# Designing an antibody Fv against AlpA

This site on the prophage CP4-57 regulatory protein AlpA from Paenibacillus poses a problem of mixed chemistry. Its helices carry many carboxylates with arginines among them, while nearby alanines, loops and strands offer nonpolar surface. A binder has to accommodate both.

Target: MKFSITKCTELAHEARGEVGECILSLIDEIRILREQVAASPSYPKLVGSAEVSEILGIDRRNMHHKRKTKGFPDPVLVIKSGPLWIEDAIIEFRDESDDRRRKDEDK

Starting Fv: VH: DVQLVESGGGLVQPGGSRKLSCAASGFTFNRRNMHWVRQAPEMGLEWVAYINADGSEIYYGDTVKGRFTISRDNPKNTLFLQMTSLRSEDTAMYYCARQYFRSSPFRTAFKYWGQGTSVTVSS VL: NIMLTQSPSSLAVSAGERVTMSCKSTQSLLQPFVGLNYLAWYQQKPGQSPKLLIYWASTRHSGVPDRFTGSGSGTDFTLTINSVQPEDLAVYYCHQSYGRPTFGGGTKLEIK

Co-folded model of the target and the binder:
């Protein structure tokens, strides 16, 4: 069963009594712990050219042309094996591009 | 053009309730994490609530936890903020905001903001 | 919570002048492995909502004029407007997202 705050809250109300209260308390503890994990110091996920091409759905041979696209994110590190990007920046670039394409098609 | 349009504000008595709406257009709403941020003249800007793209992850600011509920209706491209037990300190302009990056509620920026809807809590 | 202090609280300059304003954080906002600072700048013109200018301390958001430059690292950050235009009349806010989001108190820019 996939964990769902909404579904578990519904089940807690159906159960009522001490069982219902226990489930609601566990839900609160999970929310607190998830926020603590989300707020913990961490480094962002990094991706190289191969992963970027997979995220963008393009052939790796087209990466060098794709990097010239207006608004394409800059790499944050360059190591011996090549440039590294923040994954979230690549995903946002993809999703912004998808949004623009849908607008053009709707016209 | 990305647009976020808040509505549902107004005058409300202390202890009262109000539900704010934010209509989104110009982007794929169900792929974006959303926030409410409020602005009061004396308290400035304050983050209120977060909801991720599919609604499975929700966080609240300490000052509103237990009183406010954020939700979204992805088929209708709408974000909501249900406010209850309102206090004078909740008087503010309420903005919906679209998060820039999506892997965390933190380590991001607010890429787009709506025009805001005003809530005044007064007897 | 991470506190942000902006200075000055207000200033007035003539069009064409260079303006700098400061944002100081009680904790470092630097992610040391990638060298990114989780600080953003927003512009709020009278009667309008905030608009994103800068994220990651120094990266301009799409469409933001080149005259806006963000700099700084760790705990000390600066927004610079190299040649102020009449339309830059606004309050400028810094915002950290290293942890739970907080905002600075703002710097009000007036044009003489």
């Amino acid at each position: 069963m996939k964990f769902s705050i909404t579904k578990c809250t519904e089940l807690a109300h159906e159960a009522r009594g001490e069982v219902g209260e226990c489930i609601l308390s566990l839900i609160d503890e999970i929310r607190i712990l998830r926020e603590q994990v989300a707020a913990s110091p961490s480094y962002p996920k990094l991706v190289g050219s191969a992963e970027v091409s997979e995220i963008l759905g393009i052939d790796r041979r087209n990466m060098h042309h794709k990097r010239k696209t207006k608004g394409f994110p800059d790499p944050v590190l360059v190591i011996k094996s090549g440039p590294l990007w923040i994954e979230d920046a690549i995903i946002e670039f993809r999703d912004e591009s998808d949004d623009r394409r849908r607008k053009d098609e709707d016209k | 053009d990305v647009q976020l349009v808040e509505s549902g504000g107004g005058l409300v008595q202390p202890g009262g309730s109000r539900k704010l709406s934010c209509a989104a257009s110009g982007f794929t709403f169900n792929r974006r994490n959303m926030h409410w941020v409020r602005q009061a003249p004396e308290m400035g800007l304050e983050w209120v609530a977060y909801i991720n793209a599919d609604g499975s992850e929700i966080y609240y600011g300490d000052t509103v936890k237990g009183r406010f509920t954020i939700s979204r209706d992805n088929p209708k491209n709408t974000l909501f903020l249900q406010m209850t037990s309102l206090r004078s300190e909740d008087t503010a302009m309420y903005y919906c905001a679209r998060q820039y990056f999506r892997s965390s509620p933190f380590r991001t920026a607010f890429k787009y903001w709506g025009q805001g809807t005003s809530v005044t809590v007064s007897s | 919570n991470i506190m942000l202090t902006q200075s000055p609280s207000s200033l007035a300059v003539s069009a064409g002048e260079r303006v700098t304003m400061s944002c100081k954080s009680t904790q470092s906002l630097l992610q040391p492995f990638v060298g990114l600072n989780y600080l953003a700048w927003y512009q709020q013109k009278p009667g309008q909502s905030p608009k994103l200018l800068i994220y990651w301390a120094s990266t301009r958001h799409s469409g933001v004029p080149d005259r806006f430059t963000g700099s700084g690292s760790g705990t000390d950050f600066t927004l610079t407007i190299n040649s102020v235009q009449p339309e830059d009349l606004a309050v400028y806010y810094c915002h950290q997202s290293y942890g739970r989001p907080t905002f600075g108190g703002g710097t009000k820019l007036e044009i003489k």

The structures and outcomes are all computed, so experiments might disagree. Numbering runs sequentially along each chain. Each variant is compared with the working design, the best so far, and replaces it only if predicted to be better.

## Variant 1

Heavy-chain R32K/Y59F/R107N leaves predicted affinity about unchanged, so the starting Fv remains the working design. In CDR-H1, lysine bridges target E92 and D95, where arginine reached E92, E96 and D99. Phenylalanine still lies against target R34 and E35 but loses the hydrogen bond to R34's backbone. Asparagine gives up bonds to the target backbone at A38 and S40. A new bond from heavy-chain Y112 to target E96 may compensate.

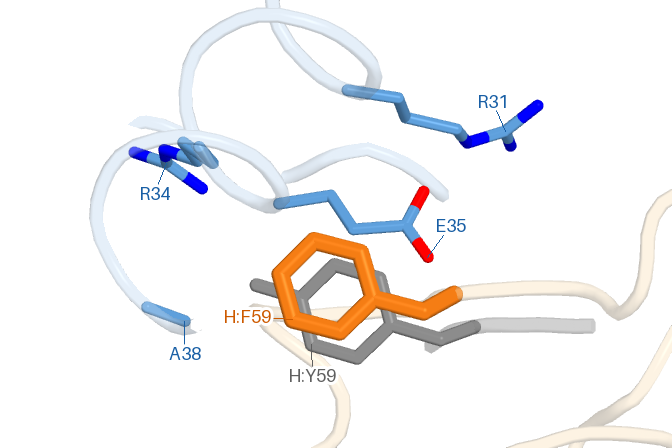
Heavy-chain Y59F near target R31, R34, E35 and A38, with the old side chain gray, the new one orange and target residues blue. Dashes in these pictures mark polar contacts in a single prediction; the description keeps to bonds found in a majority of the models.

## Variant 2

With heavy-chain Y59L/F106L, predicted affinity decreases. In CDR-H2, leucine keeps contact with target E35 but loses R34. The CDR-H3 leucine still meets target A38 and A39, as phenylalanine did. Flat rings may cover this helix better than branched side chains, though either substitution could be responsible.

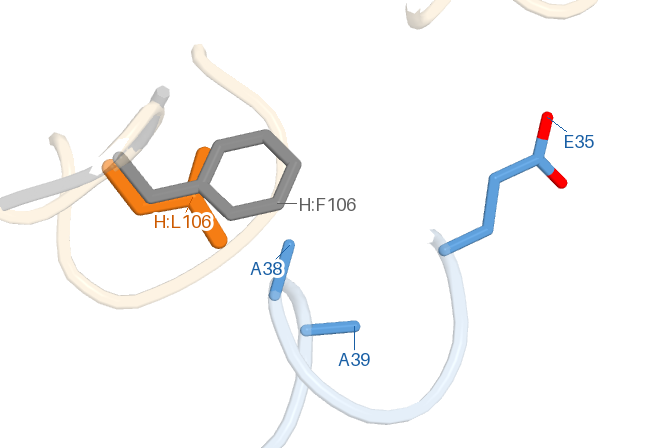
Heavy-chain F106L beside target E35, A38 and A39.

## Variant 3

Heavy-chain Y100E with light-chain R100Q decreases predicted affinity sharply. The tyrosine rested against target E92, and the arginine formed a salt bridge with target E35. The new complex cannot be modelled reliably, but adding a carboxylate beside one acid while removing another's partner is plausibly unfavorable.

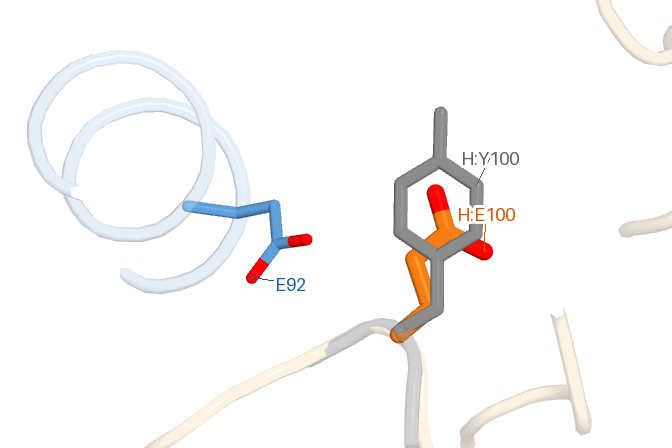
Heavy-chain Y100E with target E92.

## Variant 4

Predicted affinity decreases steeply with heavy-chain R102L/R107L. The first arginine lay against target I91 and paired with D95, despite nearby R94. The second bonded to the target backbone at A38 and S40. Leucine's side chain can form neither salt bridges nor hydrogen bonds, a possible explanation, although the new binding arrangement is too uncertain to inspect.

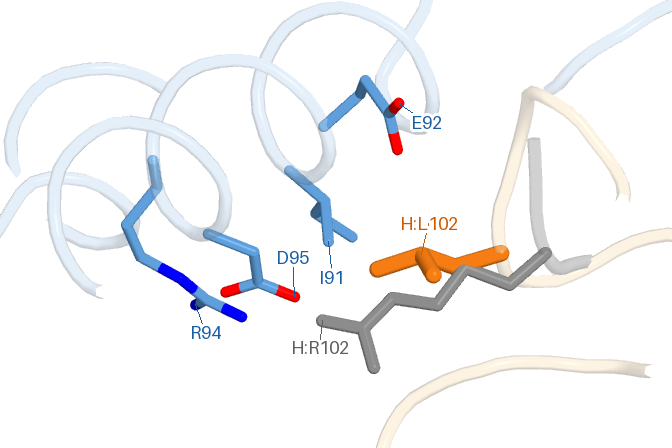
Heavy-chain R102L among target I91, E92, R94 and D95.

## Variant 5

Heavy-chain R102L/S103N decreases predicted affinity. Asparagine preserves serine's hydrogen bond to target D88, and leucine still touches target I91. The bridge to target D95 disappears, as do heavy-chain T28's bonds to target D99 and R102. Relief from repulsion by target R94 apparently does not cover these losses.

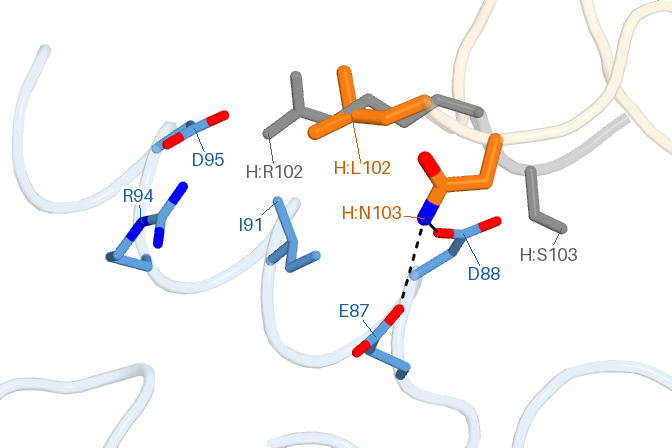
Heavy-chain R102L/S103N with target E87, D88, I91, R94 and D95.

## Variant 6

For heavy-chain R98K/P105L, predicted affinity decreases. Arginine bridged target E92 and E96, whereas lysine, with its narrower charged tip, reaches only E92. Leucine loses proline's contact with target A38, and heavy-chain F106 slips off target A39, suggesting that proline helps shape CDR-H3.

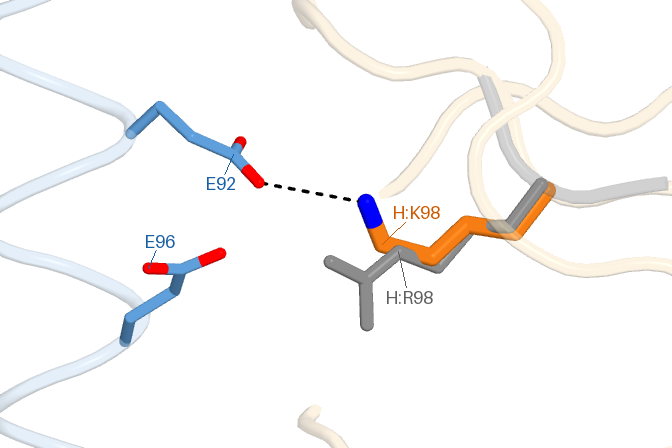
Heavy-chain R98K facing target E92 and E96.

## Variant 7

Heavy-chain S56D/F101L/R107K increases predicted affinity and becomes the working design. Aspartate, like serine, only grazes target R34. Leucine keeps phenylalanine's contacts with target D88 and A89, and lysine keeps the bonds to the target backbone at A38 and S40. Heavy-chain R102 gains a bridge to target E92 and moves clear of R94, which may help, but no single substitution can be credited.

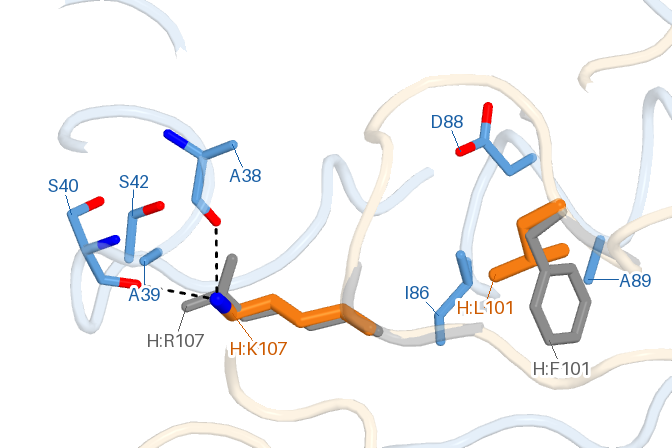
Heavy-chain R107K/F101L near target A38, A39, S40, D88 and A89.

## Variant 8

Combining heavy-chain F106V with light-chain Y98F brings a large decrease in predicted affinity. Valine makes no lasting contact where phenylalanine covered target E35, A38 and A39, probably because it is too short. Heavy-chain P105 also leaves target A38. The light-chain ring, previously peripheral, settles against target P41, apparently without making up the difference.

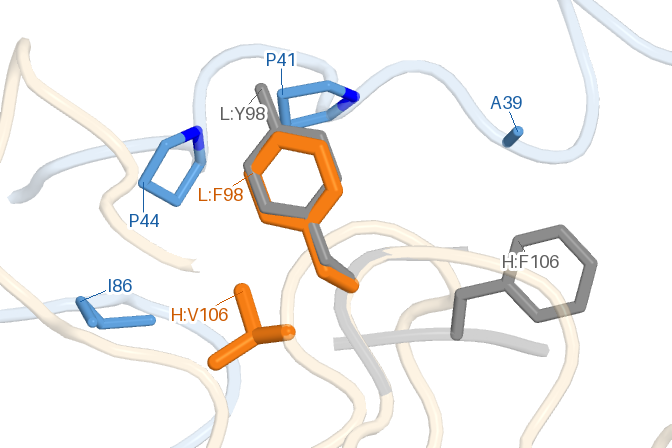
Heavy-chain F106V and light-chain Y98F near target A39, P41, P44 and I86, with the old binder overlaid on the new pose.

## Variant 9

Predicted affinity decreases with heavy-chain F27Y/F106N. Either ring at position 27 only skims target D99. Asparagine, small and polar, abandons the target's E35, A38 and A39 patch, and heavy-chain R102 loses its bridges to target E92 and D95. The effect seems to spread along CDR-H3.

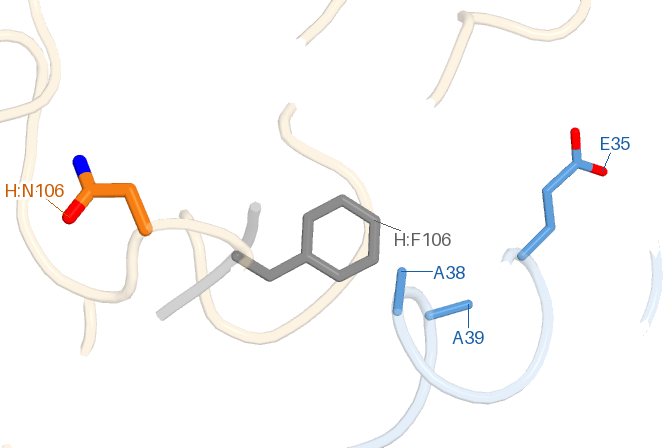
Heavy-chain F106N with target E35, A38 and A39.

## Variant 10

Heavy-chain R98K/Y100R plus light-chain L36W decreases predicted affinity. Lysine again misses target E96, and the new arginine hardly meets target E92, where tyrosine rested. Heavy-chain R102 and K111 also lose E92, perhaps because positive charges are crowded. In CDR-L1, tryptophan adds target P44 to leucine's V76 and I86 contacts, but its own effect is unresolved.

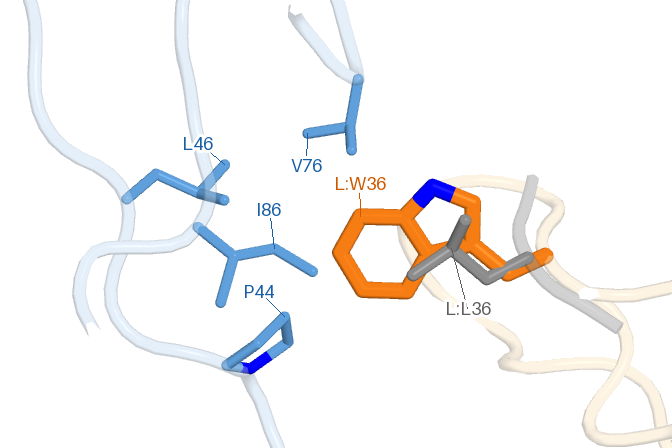
Light-chain L36W beside target P44, L46, V76 and I86.

## Variant 11

With heavy-chain T28Y/Y59H, predicted affinity increases, and both substitutions join the working design. Tyrosine trades threonine's side-chain hydrogen bonds for broad contact with target D98, D99 and R102, keeping the backbone bond to D99. Histidine loses a bond to target E35's backbone but adds R31 to its R34 and E35 contacts. Heavy-chain R31 also bridges target D98. Wider coverage of both helices plausibly explains the gain.

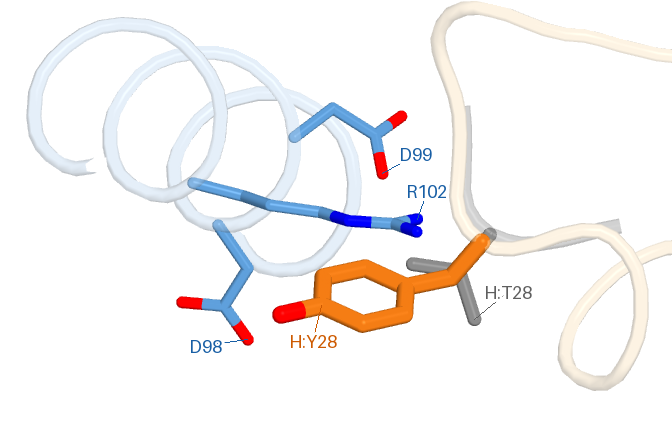
Heavy-chain T28Y against target D98, D99 and R102.

## Variant 12

Heavy-chain Y28F with light-chain V34L/Y38L decreases predicted affinity. Phenylalanine retains tyrosine's contacts, L34 adds target I86 to valine's nonpolar patch, and L38 loses a faint contact with target P44. These small changes do not clearly explain the result, though heavy-chain R102 also loses its bridge to target D95.

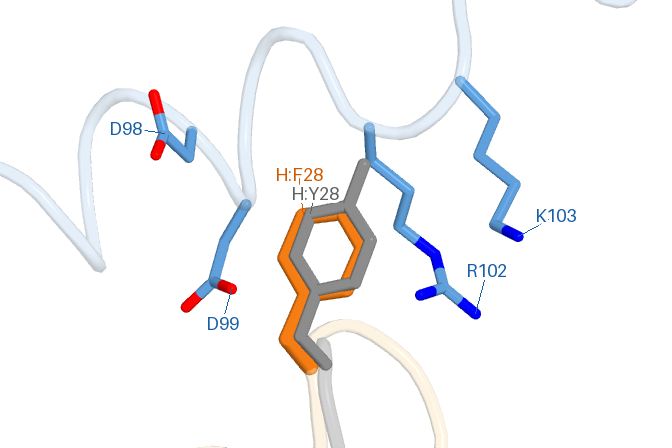
Heavy-chain Y28F near target D98, D99, R102 and K103.

## Variant 13

Pairing heavy-chain F27L with light-chain R100S gives a decrease in predicted affinity. Leucine only brushes target D99, which phenylalanine now contacts firmly. In CDR-L3, short, neutral serine cannot replace arginine's salt bridge to target E35. Either loss could matter.

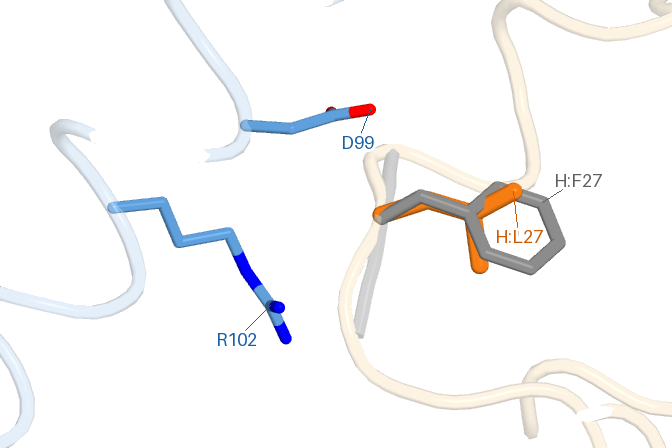
Heavy-chain F27L with target D99 and R102.

## Variant 14

Heavy-chain F27L/E57R/F106Y decreases predicted affinity substantially. Leucine again loosens contact with target D99. Both residues at position 57 lie against target R34, but arginine brings a like charge and probably repulsion. Tyrosine keeps target A38 and A39 and hydrogen-bonds to E35, so the contacts do not clearly implicate it.

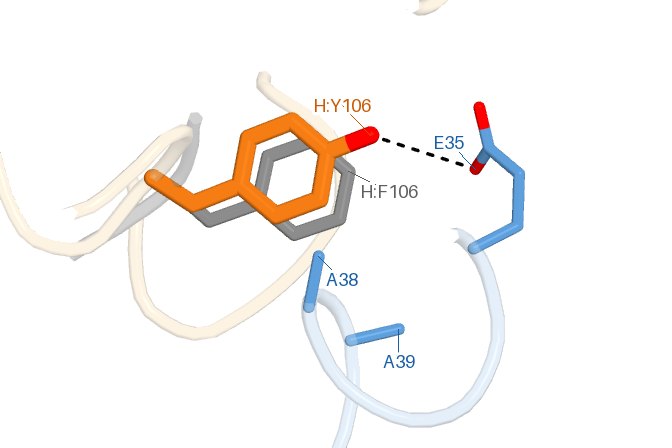
Heavy-chain F106Y beside target E35, A38 and A39.

## Variant 15

A large decrease in predicted affinity follows heavy-chain L101N/F106Y/K107T. Asparagine adds a hydrogen bond to leucine's contact with target D88, but tyrosine now covers only target A38, and threonine loses lysine's bonds to the target backbone. Variant 1 tolerated losing those bonds, so the cause may be a wider loosening of CDR-H3.

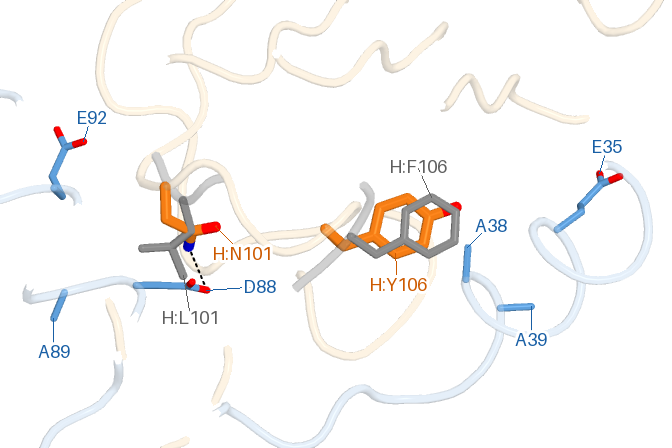
Heavy-chain F106Y/L101N with target E35, A38, A39, D88, A89 and E92.

## Variant 16

With heavy-chain Y28K/I58A/R98Y, predicted affinity decreases sharply. Lysine gives up the ring's contacts and puts positive charge near target R102. Alanine loses only a marginal contact with target R31, while tyrosine at position 98 forfeits the bridges to target E92 and E96. Charge has probably been both misplaced and removed where it was useful.

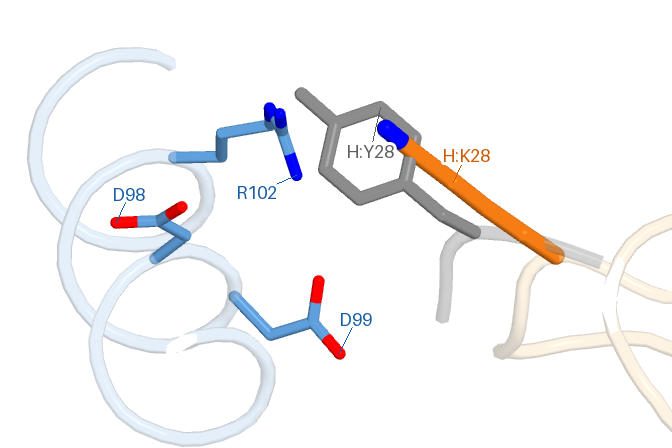
Heavy-chain Y28K near target D98, D99 and R102.

## What this target wants

The best design is variant 11, carrying heavy-chain T28Y/S56D/Y59H/F101L/R107K. Its predicted affinity is far higher than the starting Fv's, and its interface is modelled with confidence.

Final Fv: VH: DVQLVESGGGLVQPGGSRKLSCAASGFYFNRRNMHWVRQAPEMGLEWVAYINADGDEIHYGDTVKGRFTISRDNPKNTLFLQMTSLRSEDTAMYYCARQYLRSSPFKTAFKYWGQGTSVTVSS VL: NIMLTQSPSSLAVSAGERVTMSCKSTQSLLQPFVGLNYLAWYQQKPGQSPKLLIYWASTRHSGVPDRFTGSGSGTDFTLTINSVQPEDLAVYYCHQSYGRPTFGGGTKLEIK

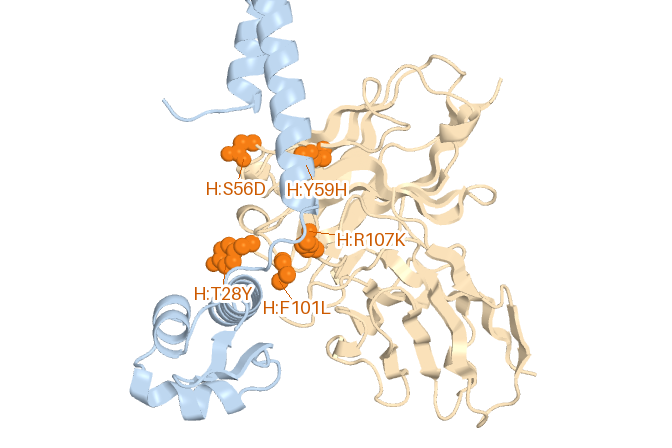
The final complex, with the target pale blue, the binder pale orange and side chains that differ from the start as orange spheres.

The predictions favor long, positive side chains facing the target's acids. Heavy-chain R31, R32, R98, R102 and K111 serve target E92, D95, E96, D98 and D99, while light-chain R100 pairs with target E35. Heavy-chain S103 and K107 add hydrogen bonds to target D88 and the backbone at A38 and S40.

They also favor rings along the helices: heavy-chain F27 and Y28 around target D99, H59 at R34, Y100 at E92, and P105 and F106 at A38. Nonpolar light-chain F33, V34, L36 and W56 cover the target's loop and strand surface, including Y43, P44, V76 and I86.

Since substitutions were tested in groups, the warnings are inferences. The predictions argue against removing heavy-chain R98 or R102 or light-chain R100, making heavy-chain F106 smaller or more polar, putting a charge at heavy-chain position 100, and adding positive charge beside target R34 or R102.